# Mutating a minibinder against dTDP-fucosamine acetyltransferase

Target, dTDP-fucosamine acetyltransferase from Eubacteriales: MNMIVRKAEYSDLNKVEQLYQELNDHLAAHENYPGWKRDVYPTREDAEEGLRSGGLYVAENQGKIAGTVIFLYEQDEIYRSIKWQIDQDAPVIILHILAVHPDYFGCGVGKALLDHAEFLGQQQGIRAIRLDTYEKNLPAARLYEKCGFQYIGLADLGLEETTGLKWFKIYEKVLTPPPGLEACEQ

Starting binder, 69 residues: DILYDFLRKIGFTEEEAREIAREFEEYKREHGSDVKAARRKLRELMSRSPSYTSAKYFRAFLIVPFLVQ

Predicted starting complex, target first:
């Protein structure tokens, strides 16, 4: 895999918007596991917020954007009721909008993006990576489990009345300290 | 009602959620169901509150299309 994962720049916005549009068009014509829709979610505005917060990352292959993800470091109030493997107040990365271009399905793009979250987490003292996914988004659930995320359970995120989606699978990957740091602390 | 409860769930205070929901409902009565404009309005209202963060943005913007349909 020739994937390079990097923080997005303002100049990436048009390509990220195009990726969202093409993915959503693909989902409309095929099995729409995440329940996403062109011009509804995700859109350019989501990419802009990810860029503004410093959390938008892209997977690049030979100048083309093959995938995107948004990393947030802020505590997420909706997660407060979940019984995580580690301390609720521990520093975490929360993932949003993991999107892979249809031309790159099965090429390891999702894994490359998740590996980068782990890499950043190791360098930044992050204790875990957390996310949620719609219960019927089976490909995403399989990706997270394959990448070592622990299934925590199902949660009602309060979206049913607006979206019709009630149950979300909750995942957490606890990060281990770097080898050198771990040796010093013992 | 629906928006107020959701704003509280994602961490706005009672006063913040009430004010945001009231102004957004007034906006809806005066404007059509243009999702892009509605998202911009909700972002404007939320950003006035001290509790506003990127986490709240990503939770709230998913529901806007369903609030204005």
């Amino acid at each position: 895999m020739n994937m390079i994962v990097r923080k997005a720049e303002y100049s990436d916005l048009n390509k990220v918007e195009q990726l969202y549009q093409e993915l959503n068009d693909h989902l409309a014509a095929h099995e729409n596991y995440p329940g996403w829709k062109r011009d509804v979610y995700p859109t350019r505005e989501d990419a802009e917020e990810g860029l503004r917060s410093g959390g938008l990352y892209v997977a690049e292959n030979q100048g083309k954007i093959a995938g995107t993800v948004i990393f947030l470091y802020e505590q997420d109030e909706i997660y407060r009721s979940i019984k995580w493997q580690i301390d609720q107040d521990a520093p975490v990365i929360i993932l949003h909008i993991l999107a892979v271009h249809p031309d790159y399905f099965g090429c390891g793009v999702g894994k490359a993006l998740l590996d980068h979250a782990e890499f950043l987490g190791q360098q930044q003292g992050i204790r875990a990576i957390r996310l949620d996914t719609y219960e019927k988004n089976l490909p995403a659930a399989r990706l997270y489990e394959k990448c070592g995320f622990q299934y925590i359970g199902l949660a009602d995120l309060g979206l049913e009345e607006t979206t019709g989606l009630k149950w979300f699978k909750i995942y957490e990957k606890v990060l281990t300290p770097p080898p050198g740091l771990e040796a010093c602390e013992q | 009602d629906i928006l107020y409860d959701f704003l509280r769930k994602i961490g706005f205070t009672e006063e913040e959620a009430r004010e945001i929901a009231r102004e957004f409902e007034e906006y809806k009565r005066e404007h059509g169901s243009d999702v892009k404009a509605a998202r911009r309005k909700l972002r404007e209202l939320m950003s006035r509150s001290p509790s506003y963060t990127s986490a709240k943005y990503f939770r709230a913007f998913l529901i806007v299309p369903f609030l204005v349909q």

The site mixed acidic target residues (E45, D46, E49, D76, D132) with nonpolar ones (V40, I70, L72, I78, L157, L159). Binder helix 4 made most of the contacts, flanked by helices 1 and 3. All structures and effects on binding described here were computed, and none has been tested experimentally.

Each mutant was compared with the parent sequence, meaning the best design up to that point. Mutations always refer to the binder.

## The central pocket and its acidic rim

F58H changed a phenylalanine that sat in a pocket formed by target D46, E49, I70, L72, H96 and I97. The mutation probably impaired binding, according to the model. Histidine kept only target D46, E49 and L72, and binder Y57 lost its hold on target D46. The smaller, more polar ring may have filled the pocket less well in this parent.

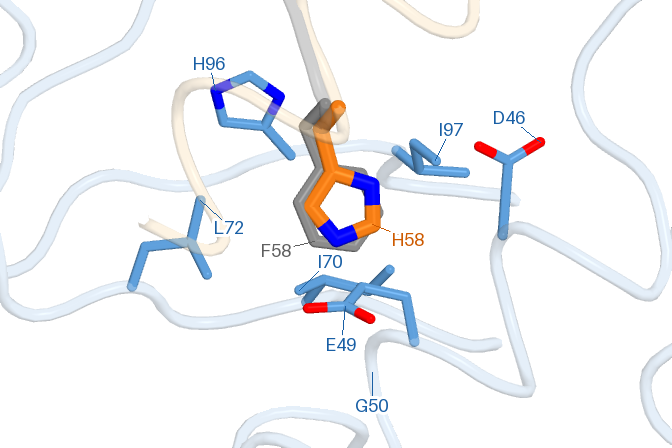
F58H among target D46, E49, I70, L72, H96 and I97, with the old side chain gray, the new one orange and target residues blue. Throughout, dashed lines are the polar contacts of just the one model drawn; the text counts only contacts that most of the models share.

A55I/Y57R/F58T altered that pocket residue along with A55, which grazed target L72, E74 and Q75, and Y57, which hydrogen-bonded to target E45 and D46. Here predicted binding fell sharply. The complex could not be modeled reliably, so there were no contacts to show which mutation was responsible.

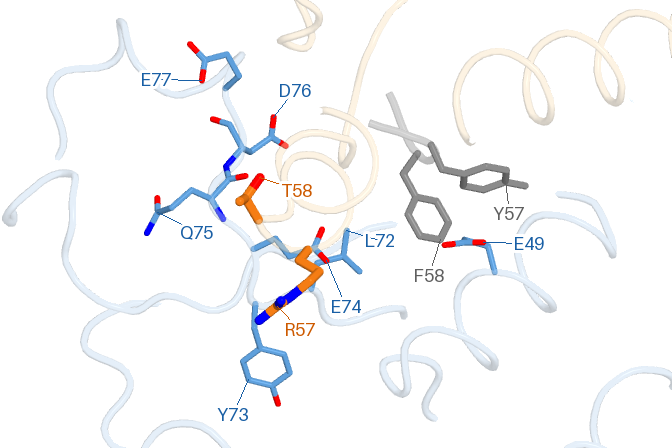
F58T and Y57R laid onto the parent's pose, near target E49, L72 and E74.

R59H replaced an arginine that formed salt bridges with target D76 and D132, hydrogen-bonded to Y79 and lay against I78. This change in the binder was expected to lower affinity for the target. Histidine reached only target D76. Being shorter and mostly uncharged, it presumably could not engage both acids.

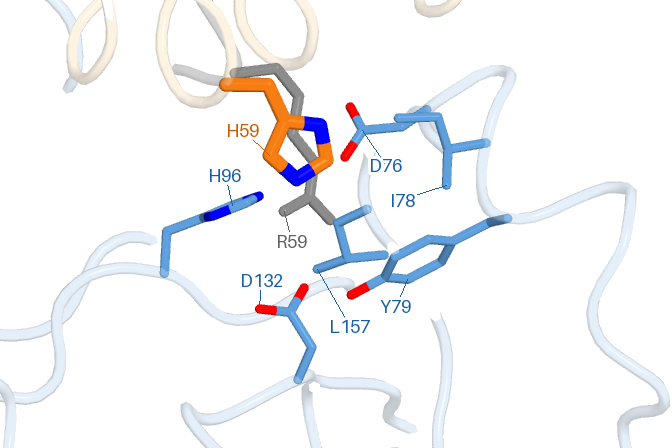
R59H beside target D76, I78, Y79 and D132.

S54F removed a hydroxyl that hydrogen-bonded to target E49 and R52. In the model, it probably weakened binding. The ring rested on target E49, S53 and L72, but the serine's hydrogen bonds disappeared, as did those of binder Y57. A small polar side chain seemed better suited to this charged rim.

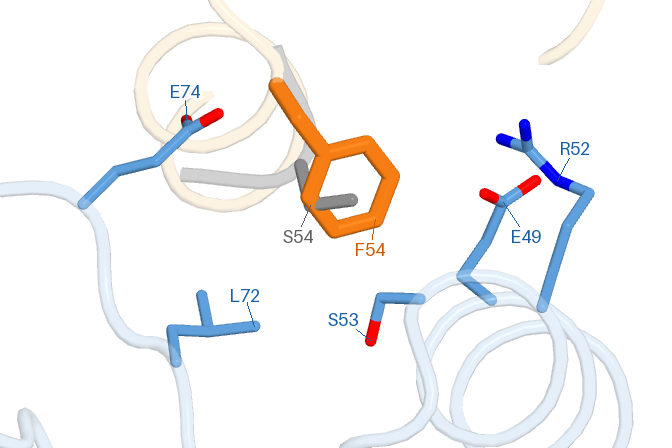
S54F near target E49, R52, S53 and L72.

R59W put a large aromatic in place of the arginine bridging target D76 and D132. Here the mutation lowered predicted binding. Tryptophan hydrogen-bonded to target D76 and spread over I78, Y79, H96 and L157, yet formed no salt bridge. Together with R59H, this suggested that charge and reach mattered more than added packing.

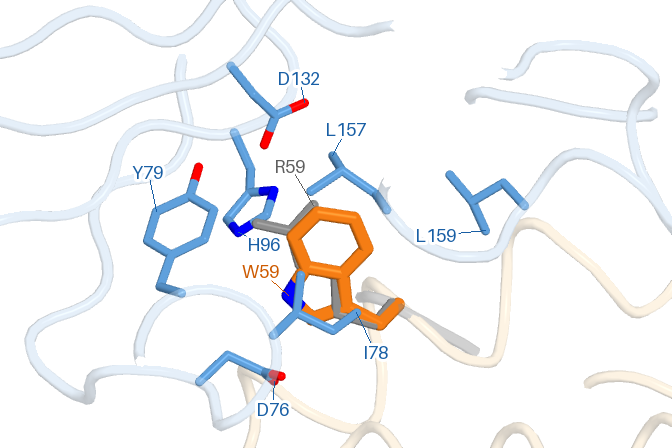
R59W among target D76, I78, Y79, H96, D132 and L157.

K9P/R59W/P65D combined that tryptophan with changes to K9, which lay against target I78, L157 and G158, and P65, which touched target V40. The combination was expected to reduce affinity greatly, and it yielded no dependable binding pose. Beyond the known cost of R59W, proline could have disrupted helix 1, and aspartate could have been a poor neighbor for valine.

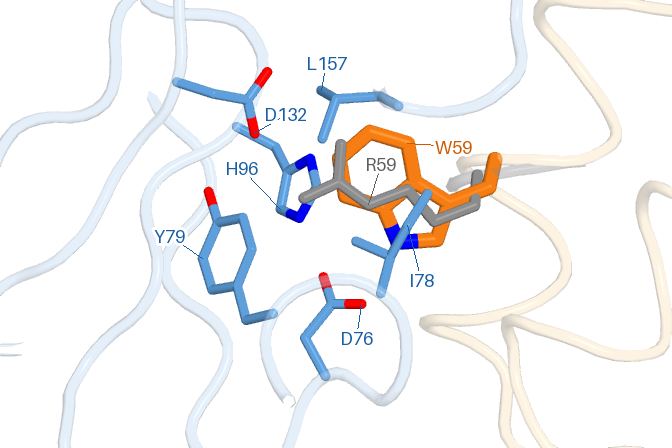
R59W laid onto the parent's pose, near target D76, I78 and D132.

F58L exchanged the pocket phenylalanine for an aliphatic side chain. It probably made little difference to modeled binding, and the parent sequence stayed. Leucine touched target E49, I70 and H96, preserving two inner contacts that histidine had lost, so an aromatic ring appeared unnecessary. Binder Y57 lost hydrogen bonds here too, which suggested that they were dispensable.

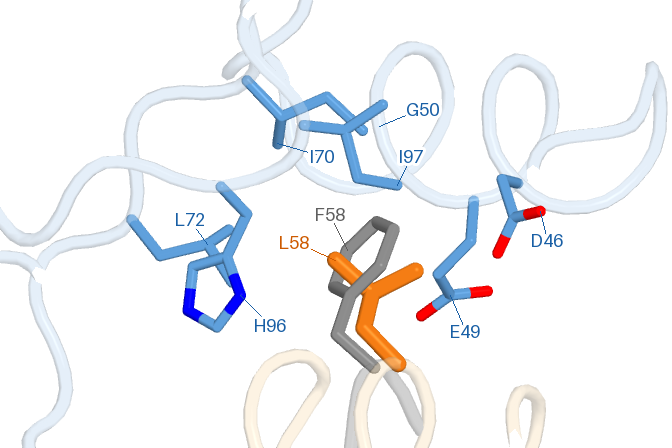
F58L among target D46, E49, I70, L72, H96 and I97.

## Helix 3 and the flanks of the site

R43K changed an arginine that only brushed target E49. Here predicted binding held steady, and the mutation was not kept. Lysine formed a salt bridge with target E49, and binder R39 gained one with target D46. Such pairs may add little at the edge of an interface, where water competes for both charges.

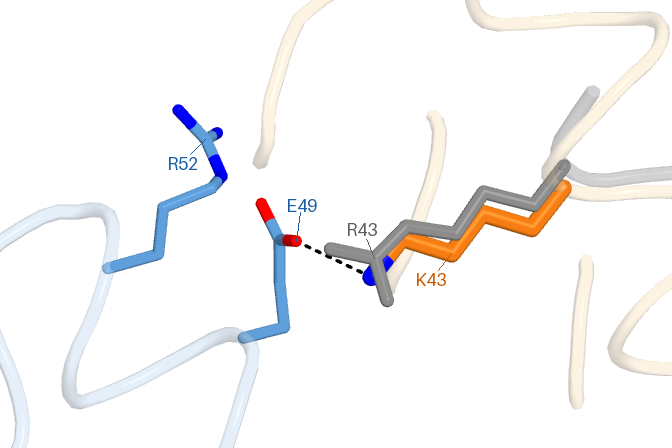
R43K beside target E49 and R52.

I10F/R43Q/F58L changed the same arginine, the pocket phenylalanine and I10, which had skimmed target E77 and I78. These mutations were expected to lower affinity substantially. F10 lay against target D76 and I78, and Q43 hydrogen-bonded to target E49, while binder F6 lost target L159. Since F58L alone had been tolerated, the cost probably came from the other mutations or from the combination.

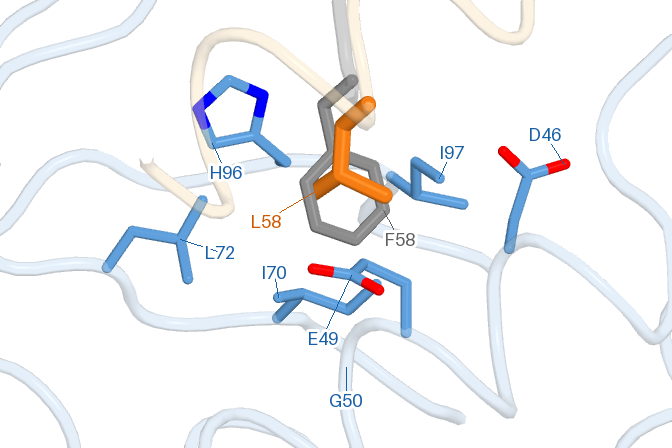
F58L, from the triple mutant, among target D46, E49, I70 and H96.

R39Y replaced an arginine that hydrogen-bonded to target T43 and the backbone of target V40. It probably impaired binding, going by the prediction. Tyrosine kept the backbone bond but lost the other, perhaps because one hydroxyl could not match the several donors of arginine.

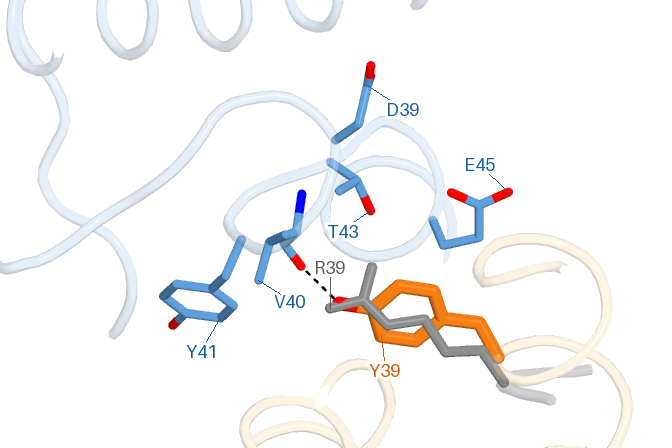
R39Y near target V40, T43 and E45.

K9E/I10M/R39A stripped away that arginine and altered the two helix 1 residues near target I78. Here computed binding dropped steeply, and no trustworthy pose emerged. The mutant had lost two positive charges and gained a negative one, plausibly a poor fit for an acidic site, though the individual effects could not be separated.

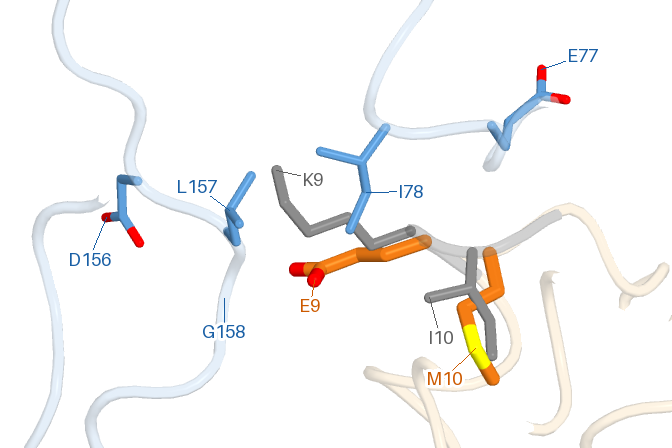
K9E and I10M near target E77, I78, D156, L157 and G158.

R39N offered a short amide in place of the arginine linking target V40 and T43. It was expected to lower affinity for the target. Asparagine made neither hydrogen bond and scarcely reached target V40. This position apparently needed both length and multiple donors.

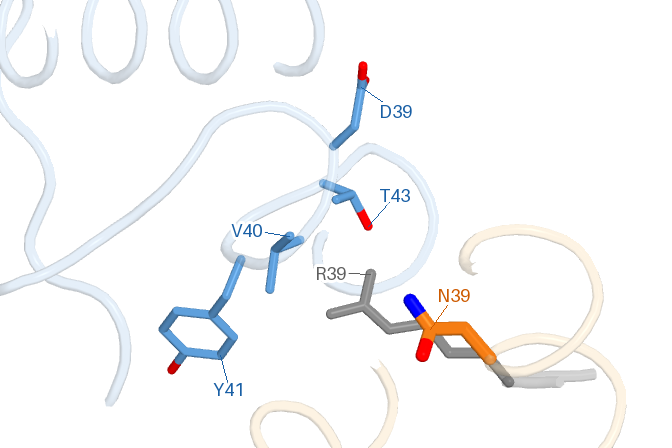
R39N near target D39, V40 and T43.

## The end of helix 4 and neighboring surfaces

F66Y added a hydroxyl to a ring resting on target T162 and T163. It probably improved binding in the model, and this mutant became the parent sequence. Tyrosine kept both contacts, while binder I10 and L62 gained packing on target I78 and L159, respectively. The hydroxyl made no evident hydrogen bond, so the contacts left the gain partly unexplained.

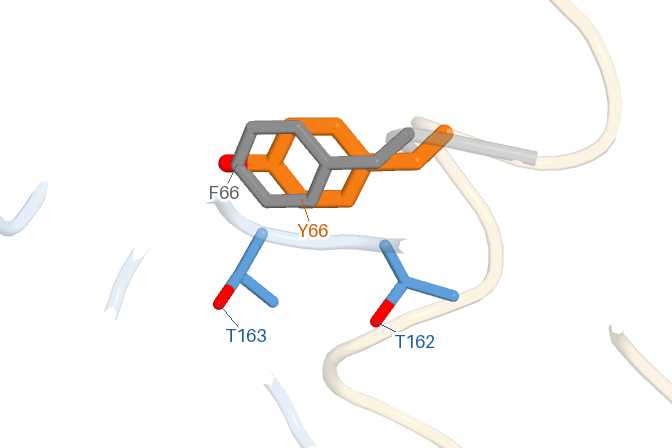
F66Y against target T162 and T163.

K9F/F58H/L62R changed the pocket phenylalanine, K9, now touching only target G158, and L62, which lay against target Y41, L159 and T163. Here predicted binding rose, and all three mutations were carried forward. F9 covered target I78, L157 and G158, H58 hydrogen-bonded to target D46, and R62 kept target Y41 and L159.

The new phenylalanine may have suited its nonpolar patch, and the arginine the generally acidic site, but neither was tried alone. F58H by itself had been unfavorable, so either its partners outweighed it or it behaved differently in the new background.

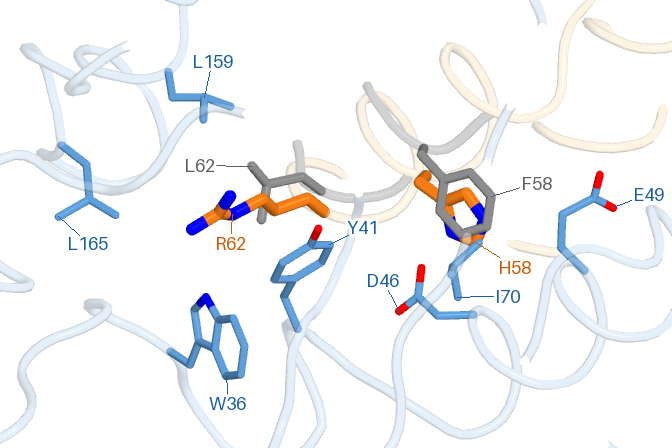
F58H and L62R near target Y41, D46, E49 and L159.

## Along the binding face of helix 4

A55I enlarged an alanine that lightly touched target L72, E74, D76 and H96. This mutation in the binder was expected to cut affinity severely. Isoleucine pressed on target D76, and binder H58 lost its hydrogen bond to target D46. The branched side chain probably crowded an acid that paired with binder R59, which might also have contributed to the result for A55I/Y57R/F58T.

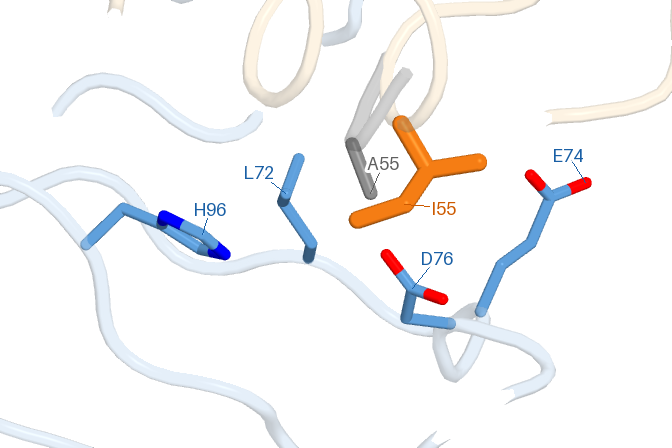
A55I among target L72, E74, D76 and H96.

Y57L replaced a tyrosine that now hydrogen-bonded to the backbone of target E45 and lay against E45 and E49. The mutation probably strengthened modeled binding, and it joined the parent sequence. Leucine touched only target E49, but binder K36 gained salt bridges with target E17 and E45, and binder R39 settled against target E45. Removing the ring may have given helix 3 better access to these acids.

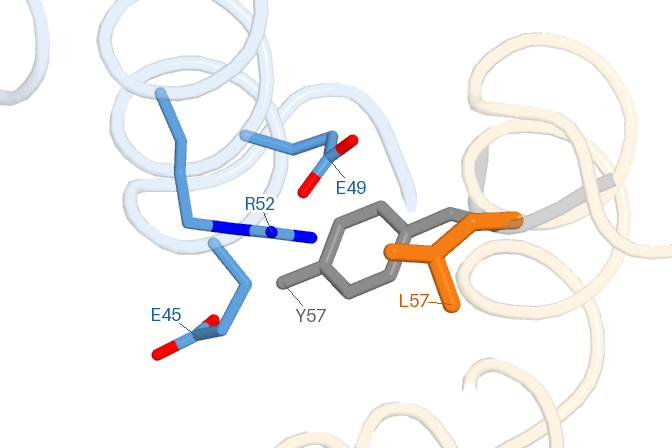
Y57L beside target E45, E49 and R52.

H58K changed the histidine that hydrogen-bonded to target D46 and touched E49, L72 and H96. Here predicted binding fell markedly. Lysine formed a salt bridge with target D46, hydrogen-bonded to Y41 and reached L72, H96 and I97, while binder K36 lost its bridge to target E17. Burying a full charge in a partly nonpolar pocket probably cost more than the new bonds repaid.

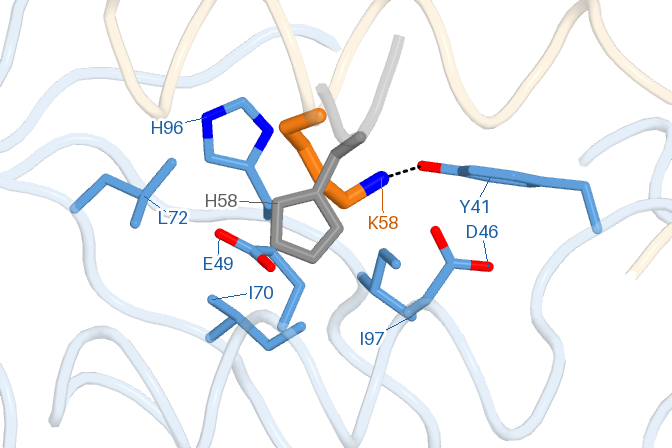
H58K among target Y41, D46, L72, H96 and I97.

F6R/R62P/I63A altered F6, which lay on target G158 and L159, R62, on target Y41 and L159, and I63, on target T162. The set was expected to leave affinity essentially intact and was not adopted. R6 hydrogen-bonded to the backbone of target L157 and G158, P62 still touched target Y41, and A63 still touched target T162. The new bonds may have offset lost packing, so tolerance of each single mutation remained unproven.

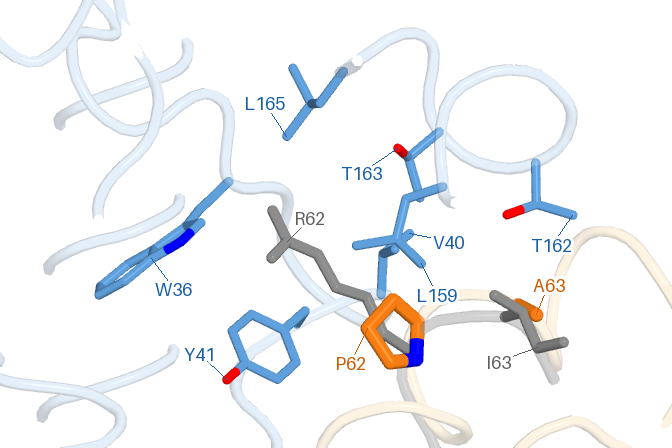
R62P and I63A near target Y41, L159, T162 and T163.

## What the target favors

The best design carried K9F/Y57L/F58H/L62R/F66Y. Its interface was modeled with confidence, and it was predicted to bind far better than the starting binder.

Final binder: DILYDFLRFIGFTEEEAREIAREFEEYKREHGSDVKAARRKLRELMSRSPSYTSAKLHRAFRIVPYLVQ

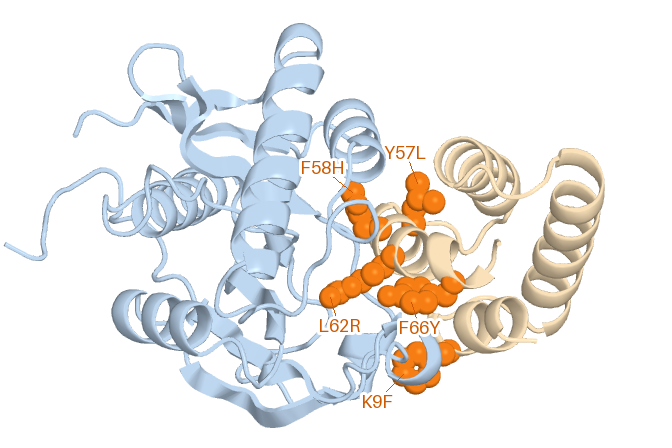
The whole final complex, with the target pale blue, the binder pale orange and side chains that differ from the start shown as orange spheres.

The predictions favored arginine at two binder positions: 59, bridging target D76 and D132, and 39, reaching the target backbone around V40. Neither shorter nor aromatic replacements matched it. The pocket at binder position 58 accepted phenylalanine or leucine, and held histidine in the best design, where K9F and L62R had arrived with it.

Around that core, the models preferred a small polar serine at binder position 54, a small alanine at 55 and leucine at 57, with target E45 accessible to helix 3. Tyrosine was favored at 66, against target T162 and T163. Binder F6 and F9 covered the target loop around L157 to L159, although their separate contributions were not established.

The changes to avoid, on these predictions, were bulk at binder positions 54 and 55, lysine at 58 and loss of either key arginine, even when the replacement offered more packing or a new salt bridge.